Interviewer: A helical glutamate sits amid a run of acidic residues on our target, a BrnT family toxin from the Terrabacteria group. The binder is a nanobody, and both chains are numbered sequentially.

The target sequence: MEFEWDPAKDALNIEKHGIAFEDAEDVFADPERLAEDSTKPEFGEERRRAIGRLGPNVVTVVFTDRNGRRRIISARRADKHERARYDERSETPT

The starting nanobody: DVQLVESGGGLVQPGGSLRLSCAASESISNIKVVAWYRQGPGEQRELVAVIYRGGSTWYADSVKGRFTISRDNAKNMVYLLMSNLRPEDTAVYYCNRGLNGPWGQGTQVTVSS

Co-folded model of the target and the binder:
């Protein structure tokens, strides 16, 4: 998977959330990640959310896929609801 | 966890140069992004420069053209070369892998005549 992003948005995300988009790529390597559809069809691009591990943290990444590349739009620590959903799935997946 | 240790700070005259070092406790090839921050007296910590695994960089407007971030994966080092230093560059400088901590002790840079 090839990743891309706007460098100015990445710098803002580092300042605001302490997370670089290049590091956020690790969320997509988490086999227990949650995927959520954030699509707004009127824009012609599918937006999605992934909730997964970045080191010791659970992180939410907003992204879109086009032309075989994944564009990272934002990354932040998962909120309490997202973290709880992630923890529930990874504990008892029957 | 990778530990990052800052060094190379000191007292320098305006217009001078200084190279800061950021030593990693394990192979830096496992670290995609390293950033330098600084915190002046009574100020918030601010982002100064970023280097990515592939060597691309980003700089805050206040330091563009004067500071150069680089990495040496063989030595597990990230550097910040500071040129044409000004009194307003006086701060404690920190390197971090961009996860908001833990922060090291930093290295003091003082630009004074």
């Amino acid at each position: 998977m090839e990743f891309e992003w706007d460098p100015a948005k990445d710098a803002l995300n580092i300042e605001k959330h302490g997370i670089a988009f290049e590091d956020a790529e690790d969320v997509f390597a988490d086999p227990e990640r949650l995927a959520e559809d954030s699509t707004k069809p009127e824009f012609g691009e599918e937006r999605r959310r992934a909730i997964g591990r970045l080191g010791p943290n659970v992180v939410t990444v907003v992204f879109t896929d086009r032309n075989g590349r994944r564009r990272i739009i934002s990354a932040r620590r998962a909120d309490k609801h997202e973290r709880a959903r992630y923890d529930e799935r990874s504990e008892t997946p029957t | 966890d990778v530990q990052l240790v800052e060094s190379g700070g000191g007292l320098v005259q305006p217009g001078g140069s200084l190279r800061l070092s950021c030593a990693a406790s394990e192979s830096i090839s496992n670290i995609k992004v390293v950033a330098w921050y600084r915190q002046g007296p009574g100020e918030q910590r601010e982002l100064v420069a970023v280097i990515y695994r592939g060597g691309s960089t980003w700089y805050a407007d206040s330091v563009k053209g004067r500071f150069t971030i680089s990495r040496d994966n063989a030595k597990n080092m990230v550097y910040l070369l500071m040129s044409n230093l000004r009194p307003e560059d006086t701060a404690v400088y920190y390197c971090n892998r961009g996860l908001n901590g833990p922060w090291g002790q930093g290295t003091q840079v003082t630009v004074s005549s």

Designer: That glutamate is the target's E22, near its D23, E25 and D26. Another target helix carries D10, A11 and I14, and a loop with G18, I19 and A20 joins the two. No experiments stand behind these structures or binding outcomes; all are predictions. Each step edits the running best, which changes only when a variant beats it.

Interviewer: The binder's Y52, in CDR2, hydrogen-bonds to the target's D10 and rests against D10 and E22. What happens to binding with Y52R?

Designer: Predicted binding falls sharply, and no reliable pose emerges. Arginine might seem suited to acidic neighbors, but it probably cannot reproduce the fit of the phenol ring.

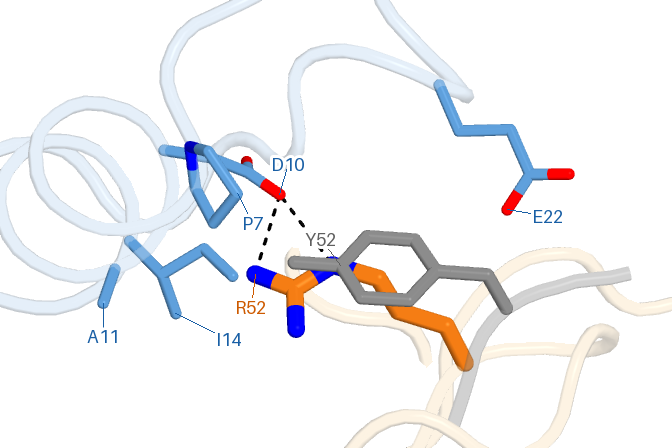
Y52R near target D10, I14 and E22, with the old side chain gray, the new one orange and target residues blue. The close-ups each come from a single predicted structure, whose polar contacts are dashed; the discussion ignores those that don't recur across predictions.

Interviewer: K32, in CDR1, forms salt bridges with the target's E25 and D26, lies against E22 and hydrogen-bonds to its backbone. Is K32T tighter or looser?

Designer: Much looser in the prediction, with no trustworthy pose. Threonine is short and neutral, so it presumably cannot reach or pair with those carboxylates.

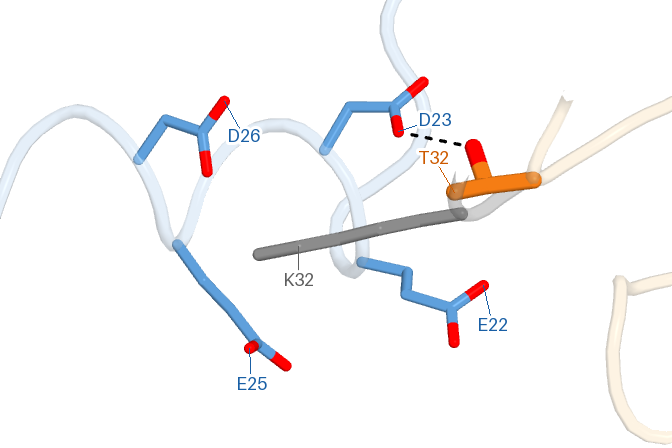
K32T beside target E22, D23, E25 and D26.

Interviewer: W58, in CDR2, leans on the target's A11, while N100, in CDR3, has no lasting contact. Does W58E+N100G hurt binding?

Designer: Yes, predicted binding suffers, and the pose is uncertain. Replacing a broad ring with a charge beside alanine may be costly, but the edits can't be separated.

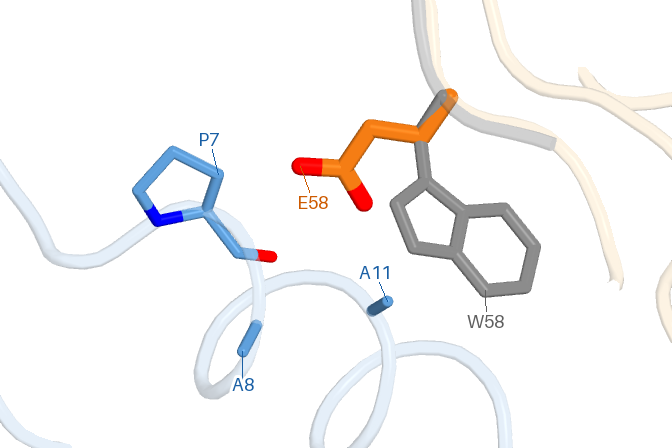
W58E near target P7, A8 and A11, with the variant laid onto the earlier pose.

Interviewer: K32Y+G98Y replaces that lysine and a CDR3 glycine that grazes the target's G18. Keep or toss?

Designer: Toss; computed binding worsens, and no convincing pose forms. Losing the positive charge is a plausible cause, though added bulk at 98 could contribute.

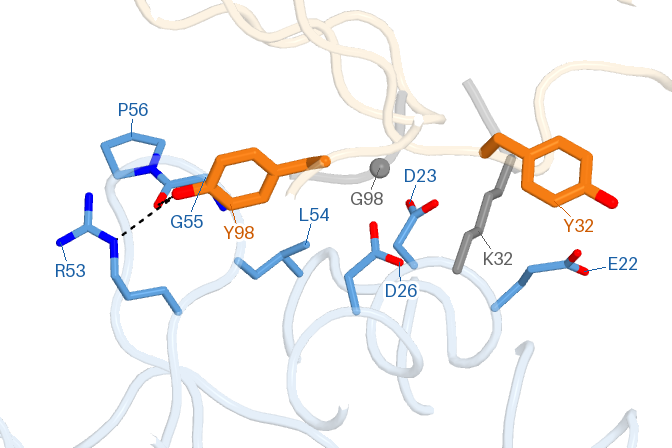
K32Y+G98Y with target E22, D23, D26, R53 and L54.

Interviewer: In CDR3, L99 shares a backbone hydrogen bond with the target's G18, and N100 has no steady partner. What's the effect of L99I+N100F?

Designer: Strongly positive, as predicted, and this becomes the running best. I99 keeps the backbone bond and packs against the target's I19, N57 and R77, while F100 covers its D23 and L54. The binder's framework L47 also gains contact with target A11 and a backbone hydrogen bond to E15. Burying more nonpolar surface probably helps, though neither edit alone can claim the credit.

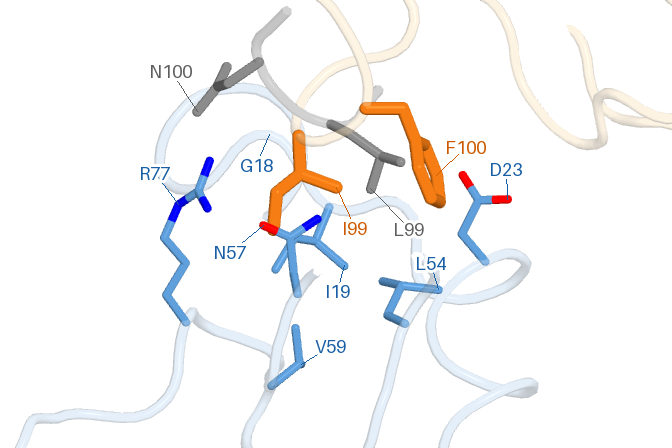
L99I+N100F among target G18, I19, D23, L54, N57 and R77.

Interviewer: Here K32 touches the target's E22 and D23 and pairs with D26, and W58 still meets A11. With K32I+W58D, is binding tightened or loosened?

Designer: Greatly loosened, by the look of the prediction, which settles on no clear pose. Removing a positive charge and adding a negative one likely suits this acidic surface poorly.

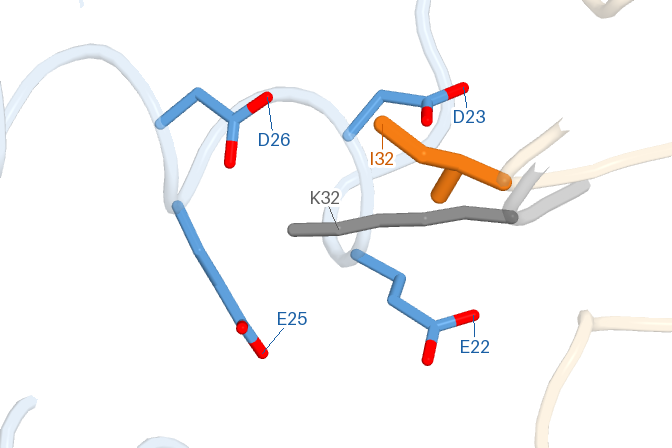
K32I near target E22, D23, E25 and D26, with the variant laid onto the earlier pose.

Interviewer: Y52 bonds to the target's D10 and packs against E22. What happens with Y52F?

Designer: Predicted binding drops steeply, leaving no dependable pose. Only the hydroxyl is removed, which suggests that its hydrogen bond to D10 anchors the interface.

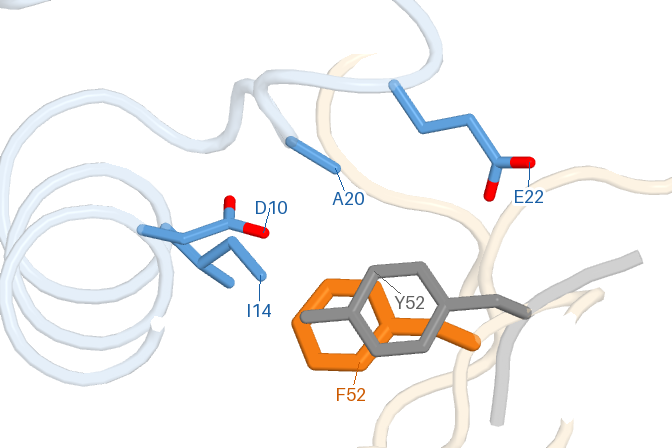
Y52F beside target D10, I14, A20 and E22.

Interviewer: The binder's R53, in CDR2, hydrogen-bonds to the target's E22 through its backbone. Is R53S tighter or looser?

Designer: Predicted to be tighter, so S53 joins the running best. The backbone bond stays, and the serine side chain adds its own to E22. A short hydroxyl apparently sits well for this carboxylate, whereas arginine formed no salt bridge despite its charge.

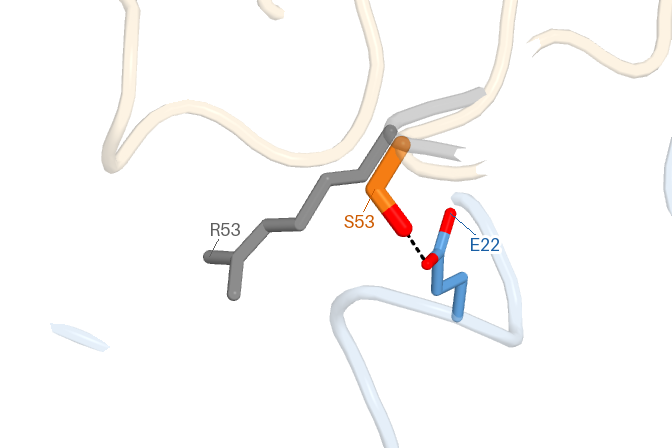
R53S beside target E22.

Interviewer: Does Y52K hurt, replacing the tyrosine that contacts the target's D10 and E22?

Designer: Yes, modelled binding suffers badly. Lysine forms a salt bridge with D10, but the ring's packing disappears, and the binder's L47 loses its contacts with target A11 and E15. Charge pairing seems a poor substitute for a ring and hydroxyl together.

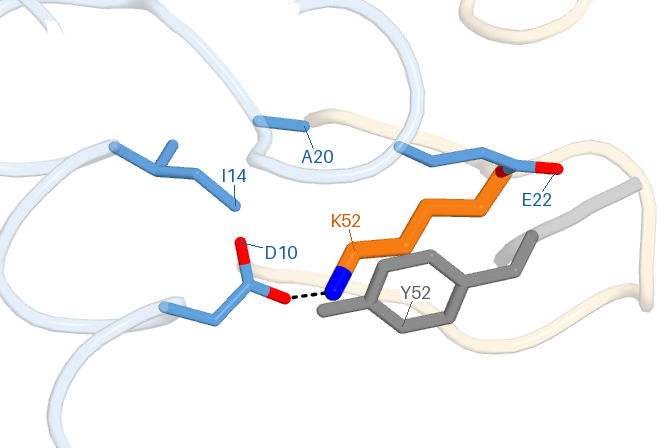
Y52K near target D10, I14, A20 and E22.

Interviewer: K32 currently contacts the target's E22 and D23 and bridges to E25 and D26. K32Y alone: keep or toss?

Designer: Toss; predicted binding worsens. Tyrosine rests against D23, but the salt bridges and the bond to E22's backbone vanish. Packing apparently cannot make up for the missing charge.

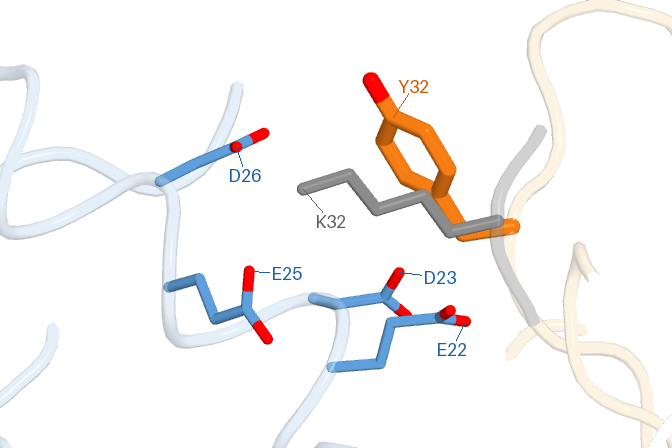
K32Y beside target E22, D23, E25 and D26.

Interviewer: K32G+V50A trims that same lysine and a CDR2 valine that touches the target's I14. What's the effect?

Designer: Strongly negative, in the prediction. G32 only brushes the target's D23, and A50 has no stable contact. Both charge pairing and nonpolar packing are lost, and either could matter.

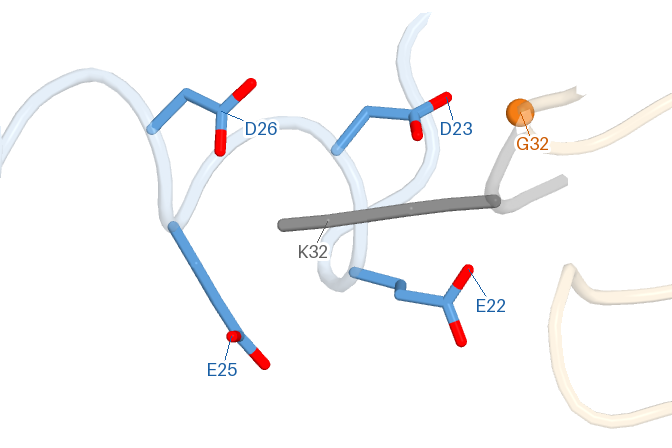
K32G near target E22, D23, E25 and D26.

Interviewer: I31, in CDR1, has no regular partner, and G98 skims the target's G18. Does I31V+G98F tighten or loosen binding?

Designer: The prediction loosens it. V31 stays out of contact, while F98 packs on the target's I14, G18 and A20, and the neighboring binder residues gain contacts too. However, K32 loses its bond to target E22, and L47 its contacts with A11 and E15. The rigid ring may shift the binder, though I31V could play a part.

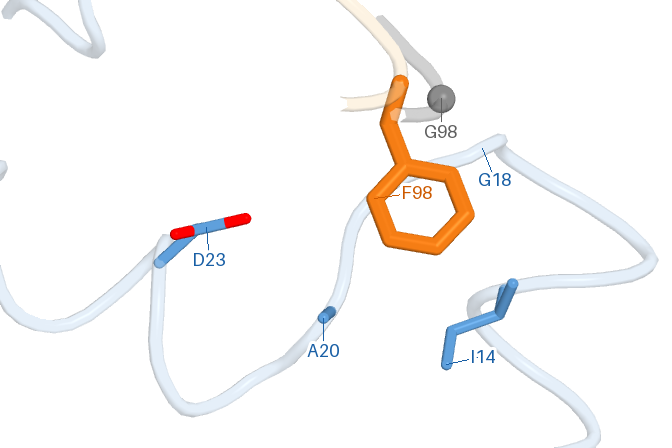
G98F among target I14, G18, A20 and D23.

Interviewer: The binder's G54, in CDR2, makes no sustained contact. What happens with G54D?

Designer: Predicted binding stays about the same, so glycine remains. Aspartate finds no partner either, and is probably too distant for its charge to matter.

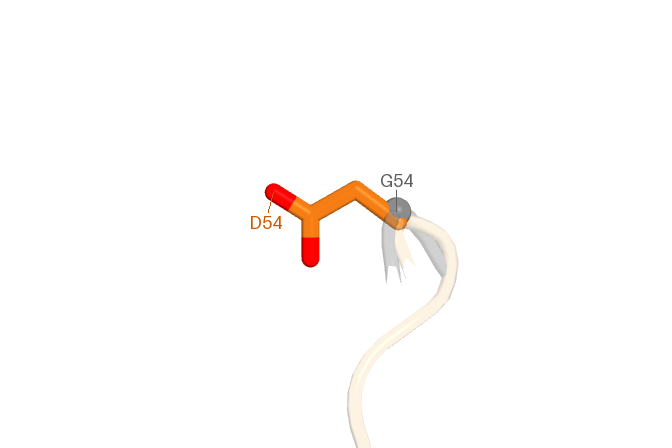
G54D, with no target residue close enough to draw.

Interviewer: G98 lightly touches the target's G18, and F100 lies on its D23 and L54. Is G98A+F100I tighter or looser?

Designer: Looser, as modelled. A98 packs on the target's I14 and A20 and bonds to A20's backbone. I100 takes over I99's contacts with target I19 and N57, while I99 moves to D23 and L54. CDR3 seems to slip along the surface, and the binder's Y52 stops packing on target E22, which may outweigh the gains.

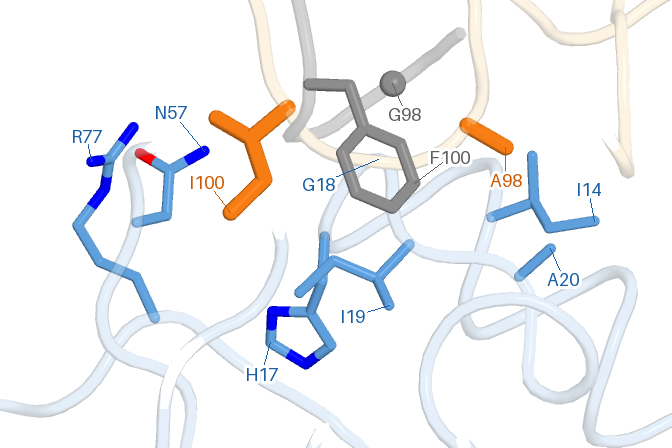
G98A+F100I near target I14, G18, I19, A20, N57 and R77, with the old binder laid onto the new pose.

Interviewer: V50 touches the target's I14, and G98 hardly reaches G18. Does V50F+G98M hurt?

Designer: No, it is predicted to help, and both edits enter the running best. F50 spreads across the target's D10, A11 and I14, while M98 covers I14, G18 and A20. The binder's Y52 adds packing and a hydrogen bond with target W5, and I99 reaches L54, although L47 loses its bond to E15. Together the larger side chains probably fill space around I14.

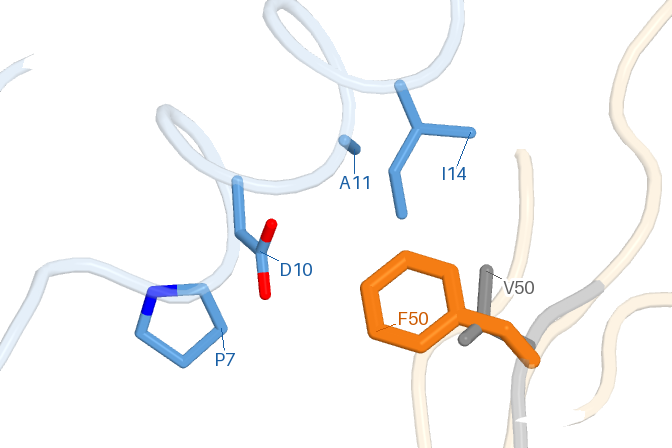
V50F against target P7, D10, A11 and I14.

Interviewer: M98 has those contacts, and I99 bonds to the target's G18 while touching I19, L54, N57 and R77. M98L+I99L: keep or toss?

Designer: Either; predicted binding is essentially unaffected, so the running best stands. L98 touches only I14. L99 keeps the G18 bond and trades places in part with F100, taking the target's D23 while F100 takes N57 and R77. These nonpolar residues seem able to share the surface in different ways.

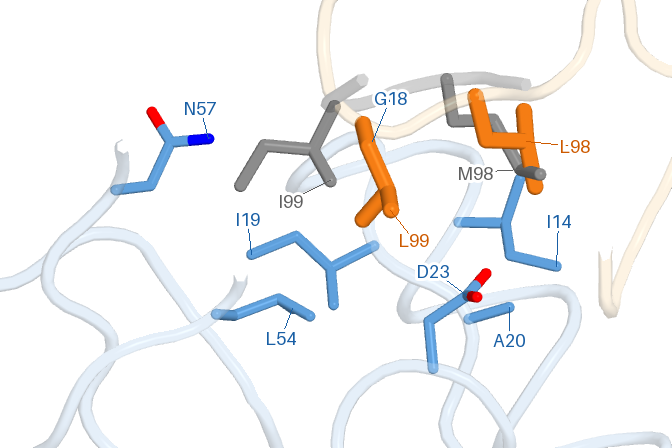
M98L+I99L among target I14, G18, I19, A20, D23, L54 and N57.

Interviewer: K32 pairs with the target's D26, and Y52 bonds to its W5 and D10. What's the effect of K32D+Y52W?

Designer: Heavily negative by prediction, with no credible pose. Aspartate would face like charges, and tryptophan is bulkier and lacks the hydroxyl. Either could be responsible.

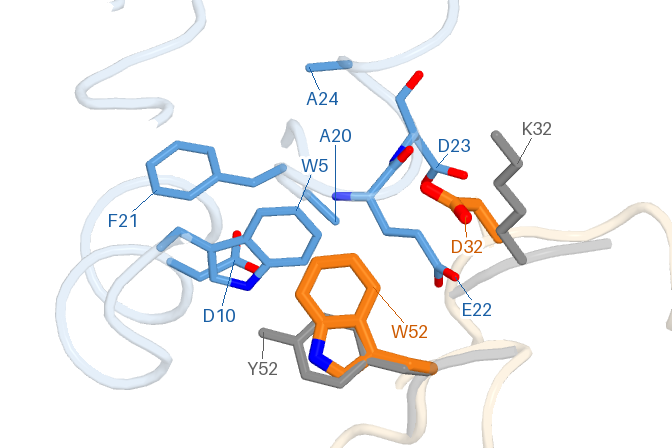
K32D+Y52W near target W5, D10, E22 and D23, with the variant laid onto the earlier pose.

Interviewer: Y52R+I99E replaces that tyrosine and the isoleucine lying on the target's I19 and L54. Tightened or loosened?

Designer: Much loosened, the prediction suggests, and the pose is unresolved. Y52R already fares badly alone, so this says little about glutamate, though burying its charge would generally be costly.

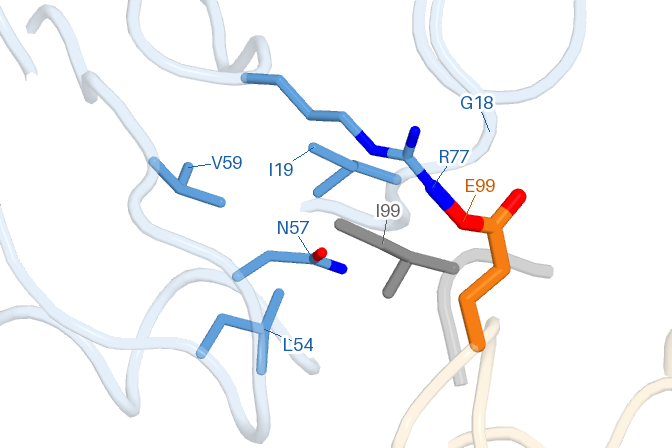
I99E near target G18, I19, L54, N57, V59 and R77.

Interviewer: Y52 packs on the target's W5, D10 and E22, and F100 on its D23 and L54. What happens with Y52V+F100A?

Designer: Predicted binding decreases greatly, and the binder adopts a different pose. V52 lands on the target's I14 and E15, while A100 just grazes G55. Without both rings, too little may remain to hold the earlier orientation.

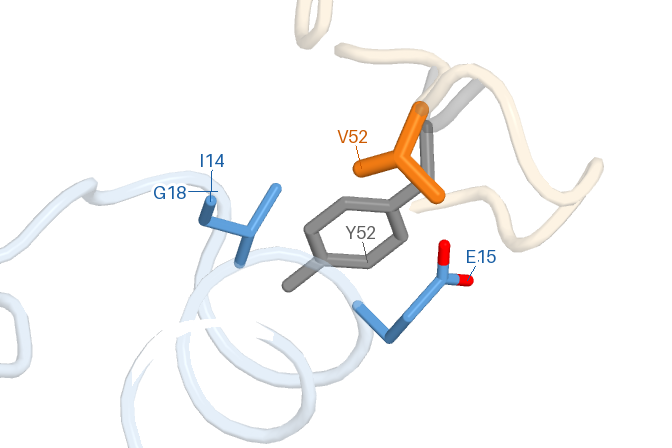
Y52V near target I14, E15 and G18, with the old binder laid onto the new pose.

Interviewer: Which design comes out best overall?

Designer: The one carrying V50F+R53S+G98M+L99I+N100F. It is predicted to bind far better than the start, with a confidently modelled interface.

Its sequence: DVQLVESGGGLVQPGGSLRLSCAASESISNIKVVAWYRQGPGEQRELVAFIYSGGSTWYADSVKGRFTISRDNAKNMVYLLMSNLRPEDTAVYYCNRMIFGPWGQGTQVTVSS

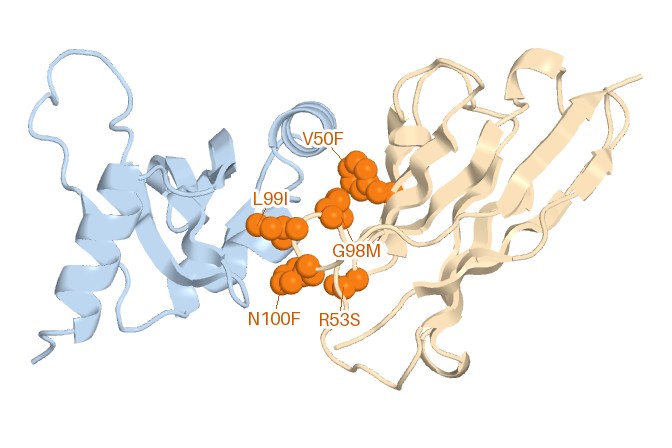
The final complex, with the target pale blue, the binder pale orange and side chains that differ from the start as orange spheres.

Interviewer: So what does this target want from a binder?

Designer: The predictions favor tyrosine at binder position 52, bonding to the target's D10 and W5, and lysine at 32, facing the acidic stretch around D26. Every variant replacing either fares worse. At 53 they favor serine, whose small hydroxyl reaches target E22.

Around those polar anchors, they favor nonpolar packing: F50 with methionine or perhaps leucine at 98 around target I14, isoleucine or leucine at 99 with its backbone bonded to target G18, and F100 near target L54. That support comes from paired edits, as does the case for keeping W58.

They argue against acids at 32 or 58, rings at 98 and smaller side chains at 50 or 100, again only in combinations. Nor do they reward positive charge everywhere on this acidic target: it suits position 32, but uncharged hydroxyls do better at 52 and 53.